# Nanobody design against a mannose-6-phosphate isomerase domain protein

The target is mannose-6-phosphate isomerase type II C-terminal domain-containing protein.

Target sequence: MNVDSNEKVDRPWGYYINLYGDNNSGYRVKKIVVNVKGKLSLQSHDHRVEHWIIVKGEGRVIVGENCFSVGKGIHIYIPKKALHRIENIGEEDLELIETQIGDYLGEDDIIRYEDIYNRI

Starting nanobody, numbered sequentially: QVQLQESGGGVVGPGGSLRLACAFSGRTISTFLMAWFRQTPGEERDFVAAISSSGRKTSYGDFVEGRFTITRDNAKNTVNLQMNFLKPEDTADYYCAALDLSPSRPSSWYWGQGTQVTVSS

All structures and outcomes here are computational predictions, evaluated at the binding interface, and none is measured.

## The CDR loops at target L42, L83 and E114

The first variant makes L101→P in CDR3 of the starting design, which serves as the template. The leucine lies against target L42 and E114. Predicted binding is about the same, and the template stays. P101 has no steady contact, but binder L33 trades target L83 for L42 and E114, which may compensate.

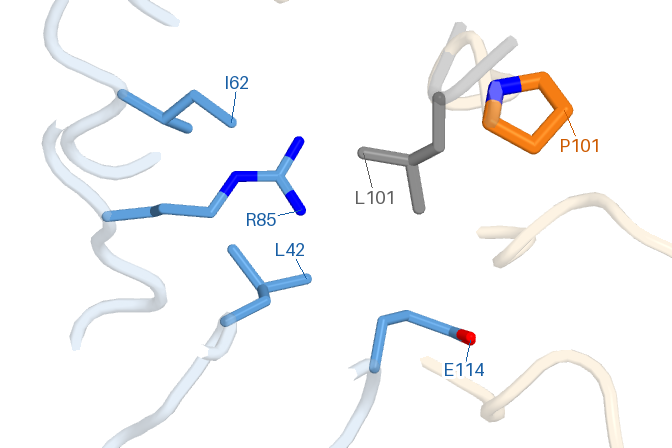
L101→P with target L42, I62, R85 and E114, showing the old side chain in gray, the new one in orange and target residues in blue. The close-ups each come from a single predicted structure, whose polar contacts are dashed; the text counts only contacts that most of the models share.

A50→W replaces a CDR2 alanine that only grazes target L83. The variant is a poorer predicted binder and is dropped. W50 reaches target G64, L83 and Y113, so added contact is not enough. The indole may be too bulky to sit comfortably here.

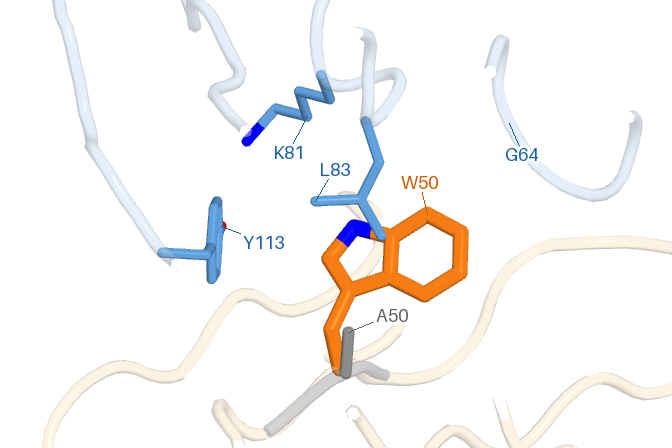
A50→W among target G64, K81, L83 and Y113.

T58→M + L101→H changes a CDR2 threonine at the fringe of target Y113 and the leucine beside target L42 and E114. By the model, binding is about as likely as before, and neither mutation is kept. M58 remains peripheral, while H101 hydrogen-bonds to target E114 and reaches D115 and I116. Binder P106 loses target R60, so gains and losses along CDR3 may cancel.

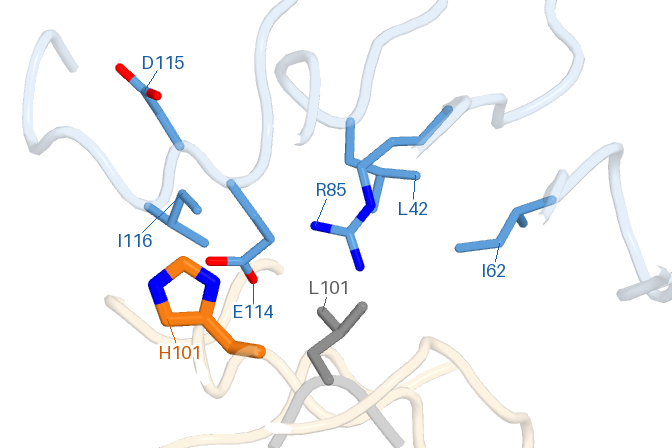
L101→H with target L42, E114, D115 and I116.

## CDR3 along target R60 and I62, with changes in CDR2

S52→F + S107→T alters two serines. S52 in CDR2 rests against target Y113, while S107 in CDR3 touches target I62 and hydrogen-bonds to R85 and, through its backbone, to R60. The variant is far less likely to bind, by the model, and is discarded. It cannot be placed reliably on the target, so there are no contacts to interpret. Crowding at either small residue is possible.

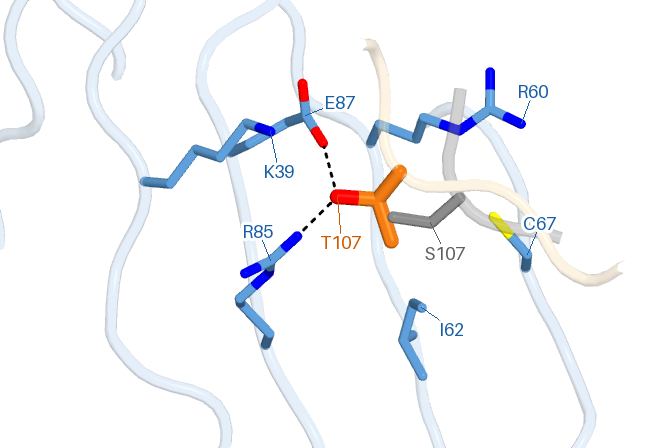
S107→T near target R60, I62, R85 and E87.

P106→L + S108→R changes a CDR3 proline that contacts target R60 and a serine that skims target C67. This is a better predicted binder and becomes the template. L106 still meets target R60, and R108 only brushes target R60 and C67, so the contacts do not explain the gain. Removing proline may let the loop settle more easily, but neither mutation can be credited alone.

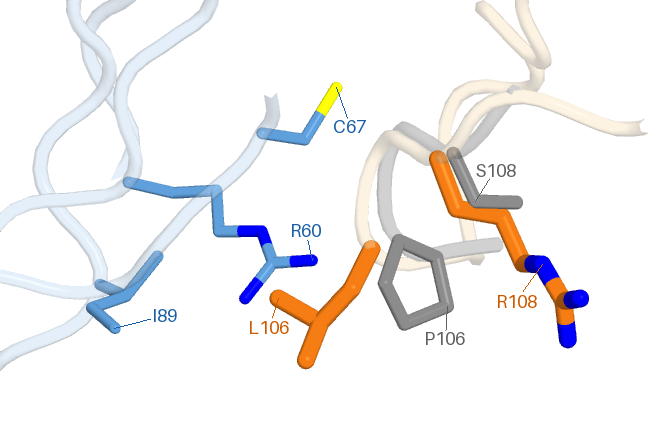
P106→L + S108→R beside target R60, C67 and I89.

A50→L + L99→F enlarges the alanine near target L83 and a CDR3 leucine seated on target L42 and I62. A far poorer predicted binder results, and the template stands. L50 reaches target Y113, and F99 keeps the leucine's partners. Despite new hydrogen bonds elsewhere, binder S52 loses target Y113, binder S59 loses its hydrogen bond to that tyrosine, and binder S53 loses its backbone bond to target E114. The added bulk may push CDR2 out of position.

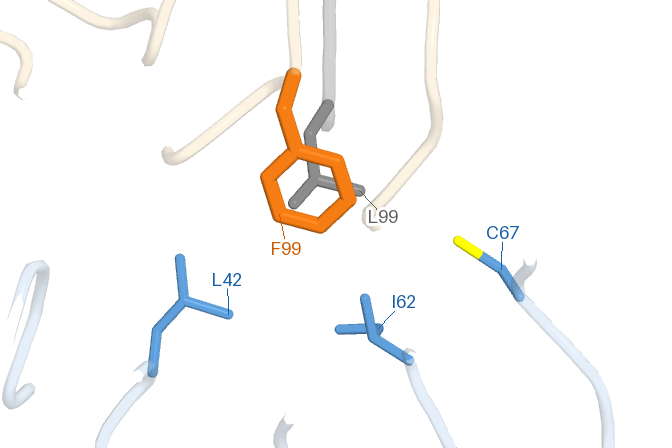
L99→F with target L42, I62 and C67.

S107→Q lengthens the serine that, in this template, touches target I62 and makes a backbone hydrogen bond to R60. The model makes this variant far less likely to bind, so serine stays. Q107 preserves both interactions, leans on target R60 and hydrogen-bonds to R85, while binder W109 loses target N66. These contacts hardly explain so large a drop, though fitting the longer side chain could strain CDR3.

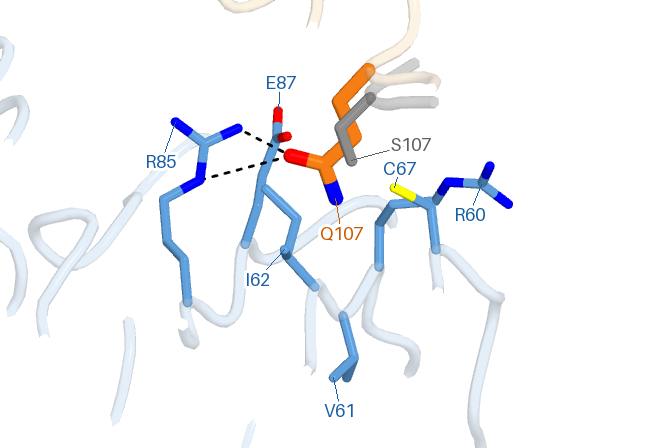
S107→Q among target R60, I62, C67 and R85.

## The target strand at Y113 and E114

S53→Y replaces a CDR2 serine that hydrogen-bonds to target E114 through both backbone and side chain. It gives a poorer predicted binder and is not kept. Y53 lies against the glutamate with neither bond, suggesting that a ring cannot make up for the close polar fit of a short hydroxyl side chain.

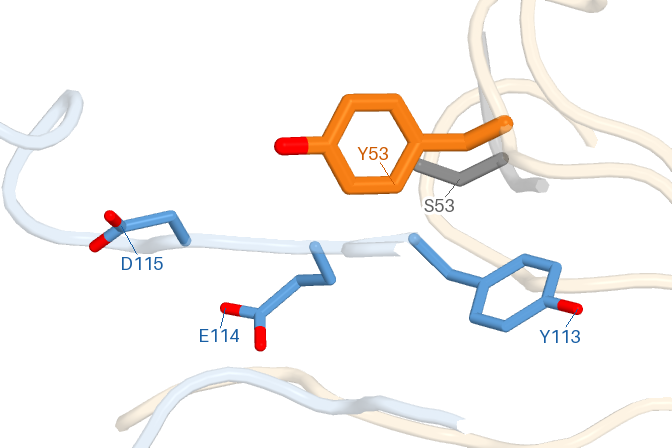
S53→Y beside target Y113, E114 and D115.

S52→F + K57→Y puts aromatic rings at two CDR2 positions that both contact target Y113. Binding is far less likely, by the model, and the variant is set aside. No dependable binding arrangement emerges. S52→F is shared with the earlier variant that could not be placed, which hints at too little room beside the target tyrosine, although K57→Y may contribute.

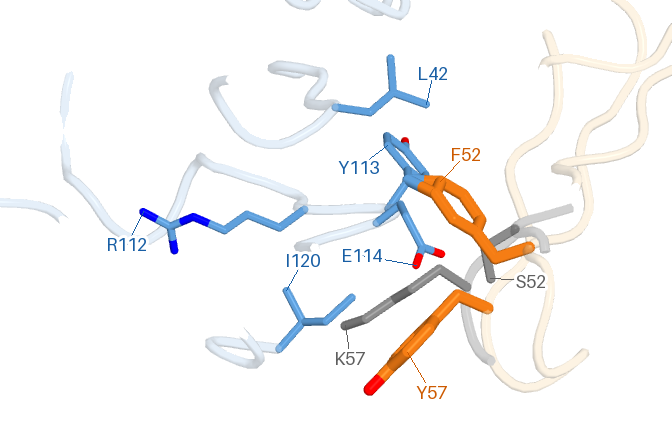
S52→F + K57→Y around target R112, Y113 and E114.

S53→R + R108→S replaces the serine bonded to target E114 and reverts the arginine at the edge of target R60 and C67. The pair makes a poorer predicted binder, leaving the template unchanged. R53 keeps the backbone bond and forms a salt bridge with target E114, while S108 stays marginal. Charge pairing may be worth less here than serine's compact fit, but the loss of R108 could also be responsible.

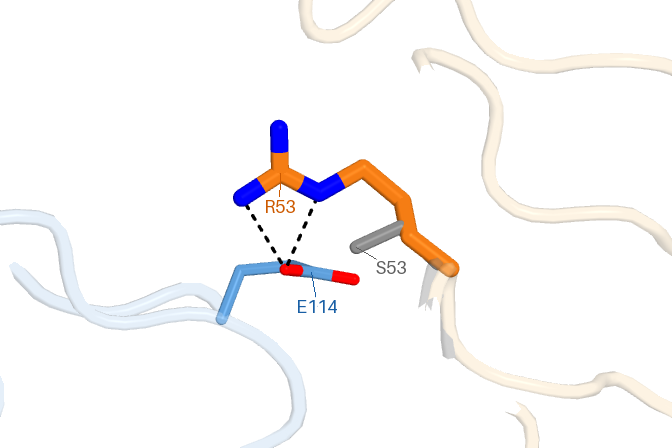
S53→R with target E114.

L101→Q puts an amide in place of the CDR3 leucine touching target L42 and E114. This variant is less likely to bind, by the model, and leucine is retained. Q101 keeps target E114 and hydrogen-bonds to R85 but leaves L42. Binder S107 gains hydrogen bonds, and binder L33 loses target L83. Proline and histidine also gave up target L42 without an overall penalty, so the contacts offer no clear explanation.

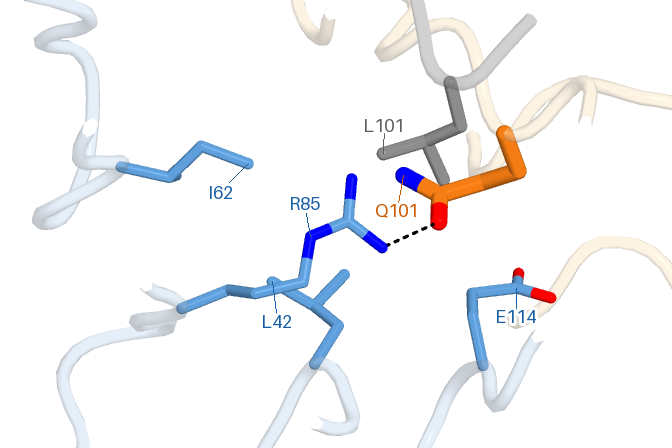
L101→Q among target L42, I62, R85 and E114.

## The target's G64–N66 loop and the edge of Y113

W109→F shrinks a CDR3 tryptophan that covers target G64, E65 and N66 and hydrogen-bonds to the G64 backbone. The result is a poorer predicted binder, and tryptophan stays. F109 covers the same residues and adds target C67, but the hydrogen bond is gone. Phenylalanine has no ring NH to donate, which probably accounts for the loss.

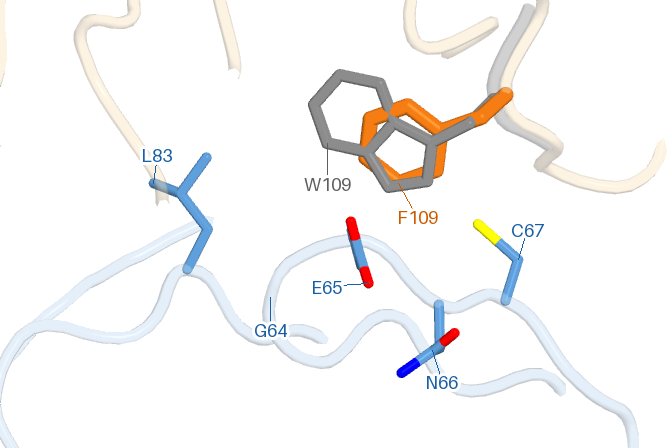
W109→F with target G64, E65, N66, C67 and L83.

T58→H + S102→A changes a CDR2 and a CDR3 residue in only faint contact with target Y113 and K39, respectively. The variant is a comparable predicted binder and is not adopted. H58 remains at the margin and A102 has no lasting contact, so both positions probably contribute little.

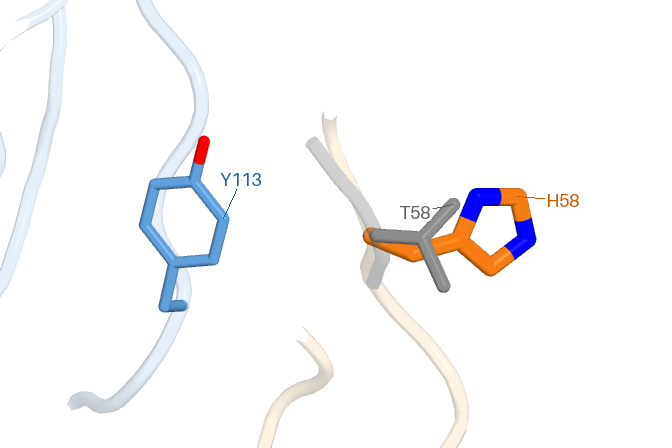
T58→H near target Y113.

S52→F + W109→F changes the serine against target Y113 together with the tryptophan on the target's G64–N66 loop. This far poorer predicted binder is rejected. The model finds no trustworthy placement for it. Because W109→F alone keeps a defined interface on the same template, the further damage points to S52→F, plausibly through crowding.

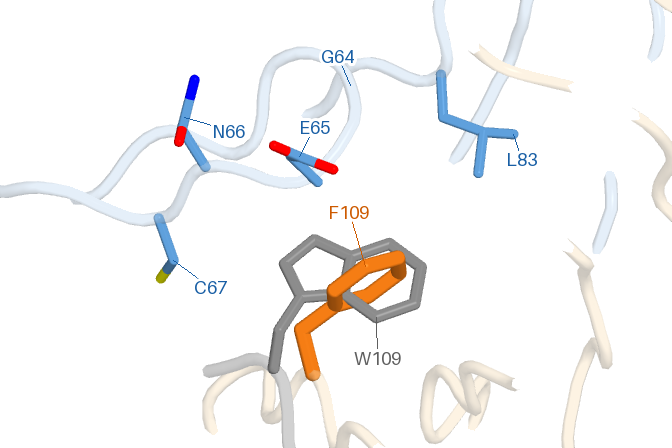
W109→F beside target G64, E65, N66, C67 and L83.

S59→G removes a CDR2 side chain that touches and hydrogen-bonds to target Y113. By the model, the variant is more likely to bind, and it becomes the template. G59 only grazes target I111 and Y113, and binder A50 takes over from binder L33 in contacting target L83. Glycine's small size or flexibility may let CDR2 settle in a way that outweighs the lost bond.

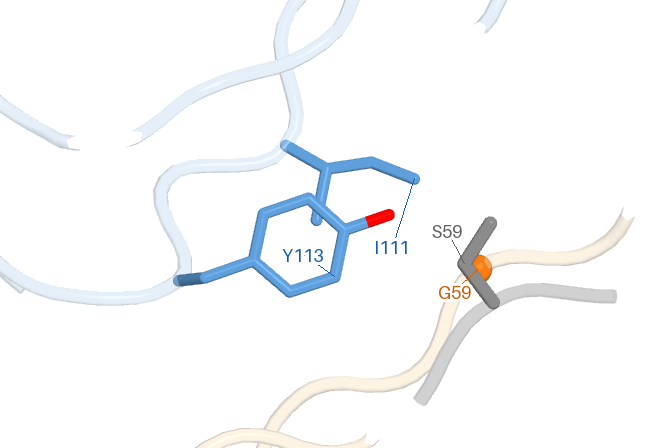
S59→G with target I111 and Y113.

## CDR3 around target L42, I62 and K39

L99→G + W109→F removes the leucine on target L42 and I62 and replaces the tryptophan, which now touches target E65, N66 and L83 while bonding to the G64 backbone. The variant is a far poorer predicted binder and goes no further. G99 makes no steady contact, and F109 meets target I62, E65 and C67 without the hydrogen bond. Losing hydrophobic cover probably compounds the cost of W109→F, though L99→G is not tested alone.

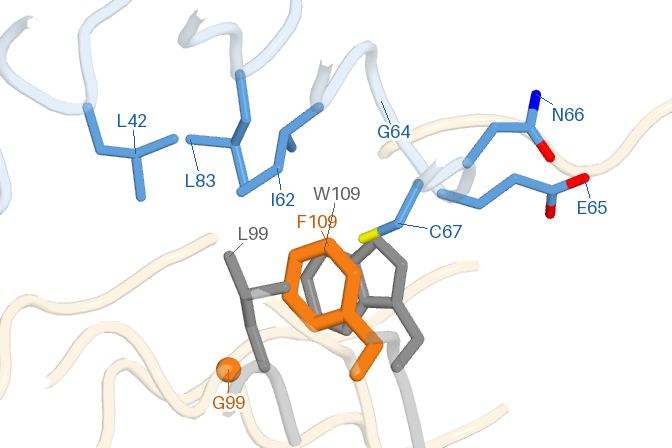
L99→G + W109→F with target L42, I62, G64, E65, C67 and L83.

L101→P + P103→S shifts a proline within CDR3, where L101 now contacts target E114 and P103 is just within reach of target K39. Predicted binding is essentially unchanged, so the template stays. P101 keeps target E114 and gains backbone hydrogen bonds to K39 and R85, and the S103 backbone also bonds to target K39. These gains may be offset as binder L99 loses target L42, binder W109 loses target N66, and binder E44 approaches the like-charged target E65.

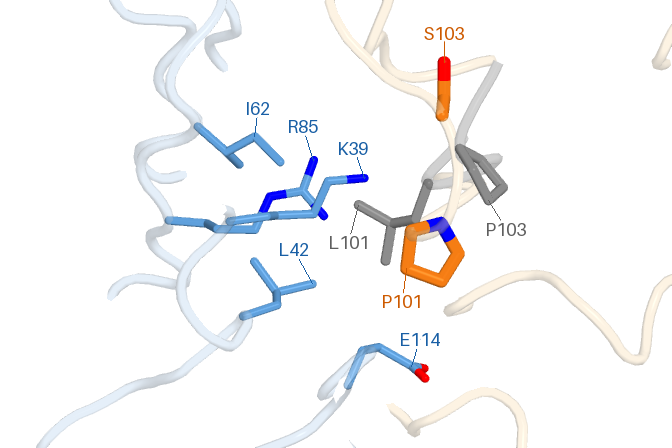
L101→P + P103→S among target K39, L42, R85 and E114.

## The whole interface

The best design carries P106→L + S108→R + S59→G. It is a far better predicted binder than the starting nanobody, and its interface is modelled with confidence.

Final sequence: QVQLQESGGGVVGPGGSLRLACAFSGRTISTFLMAWFRQTPGEERDFVAAISSSGRKTGYGDFVEGRFTITRDNAKNTVNLQMNFLKPEDTADYYCAALDLSPSRLSRWYWGQGTQVTVSS

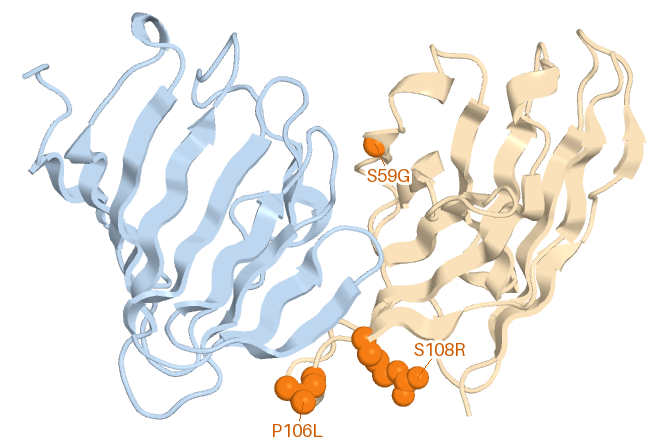
The final complex, with the target in pale blue, the binder in pale orange and the side chains that differ from the start as orange spheres.

The predictions favor a compact CDR2 against target L83, Y113 and E114. That means alanine at binder position 50, serine at 52, a serine at 53 that hydrogen-bonds to the glutamate, and glycine at 59. Binder L33 and K57 add contact with target Y113.

In CDR3, they favor leucine at 99 over the hydrophobic target L42 and I62, a small serine at 107 with its backbone bonded to target R60, and tryptophan at 109 to bond with the backbone of target G64. Binder L106 and R108 are favored as a pair. Binder positions 58, 102 and 103 appear tolerant in the combinations tried, and 101 accepts proline but fares worse with glutamine. The framework contacts remain untested: binder F37, R45 and W111 meet target E65, and binder D62 forms a salt bridge with target K81.

The predictions argue against added bulk at binder positions 50, 52, 53 and 107, against removing the ring NH at 109 and, less certainly, against resizing L99. Extra hydrogen bonds or a salt bridge do not reliably improve predicted binding, and this surface appears to favor side chains that fit without displacing their neighbors.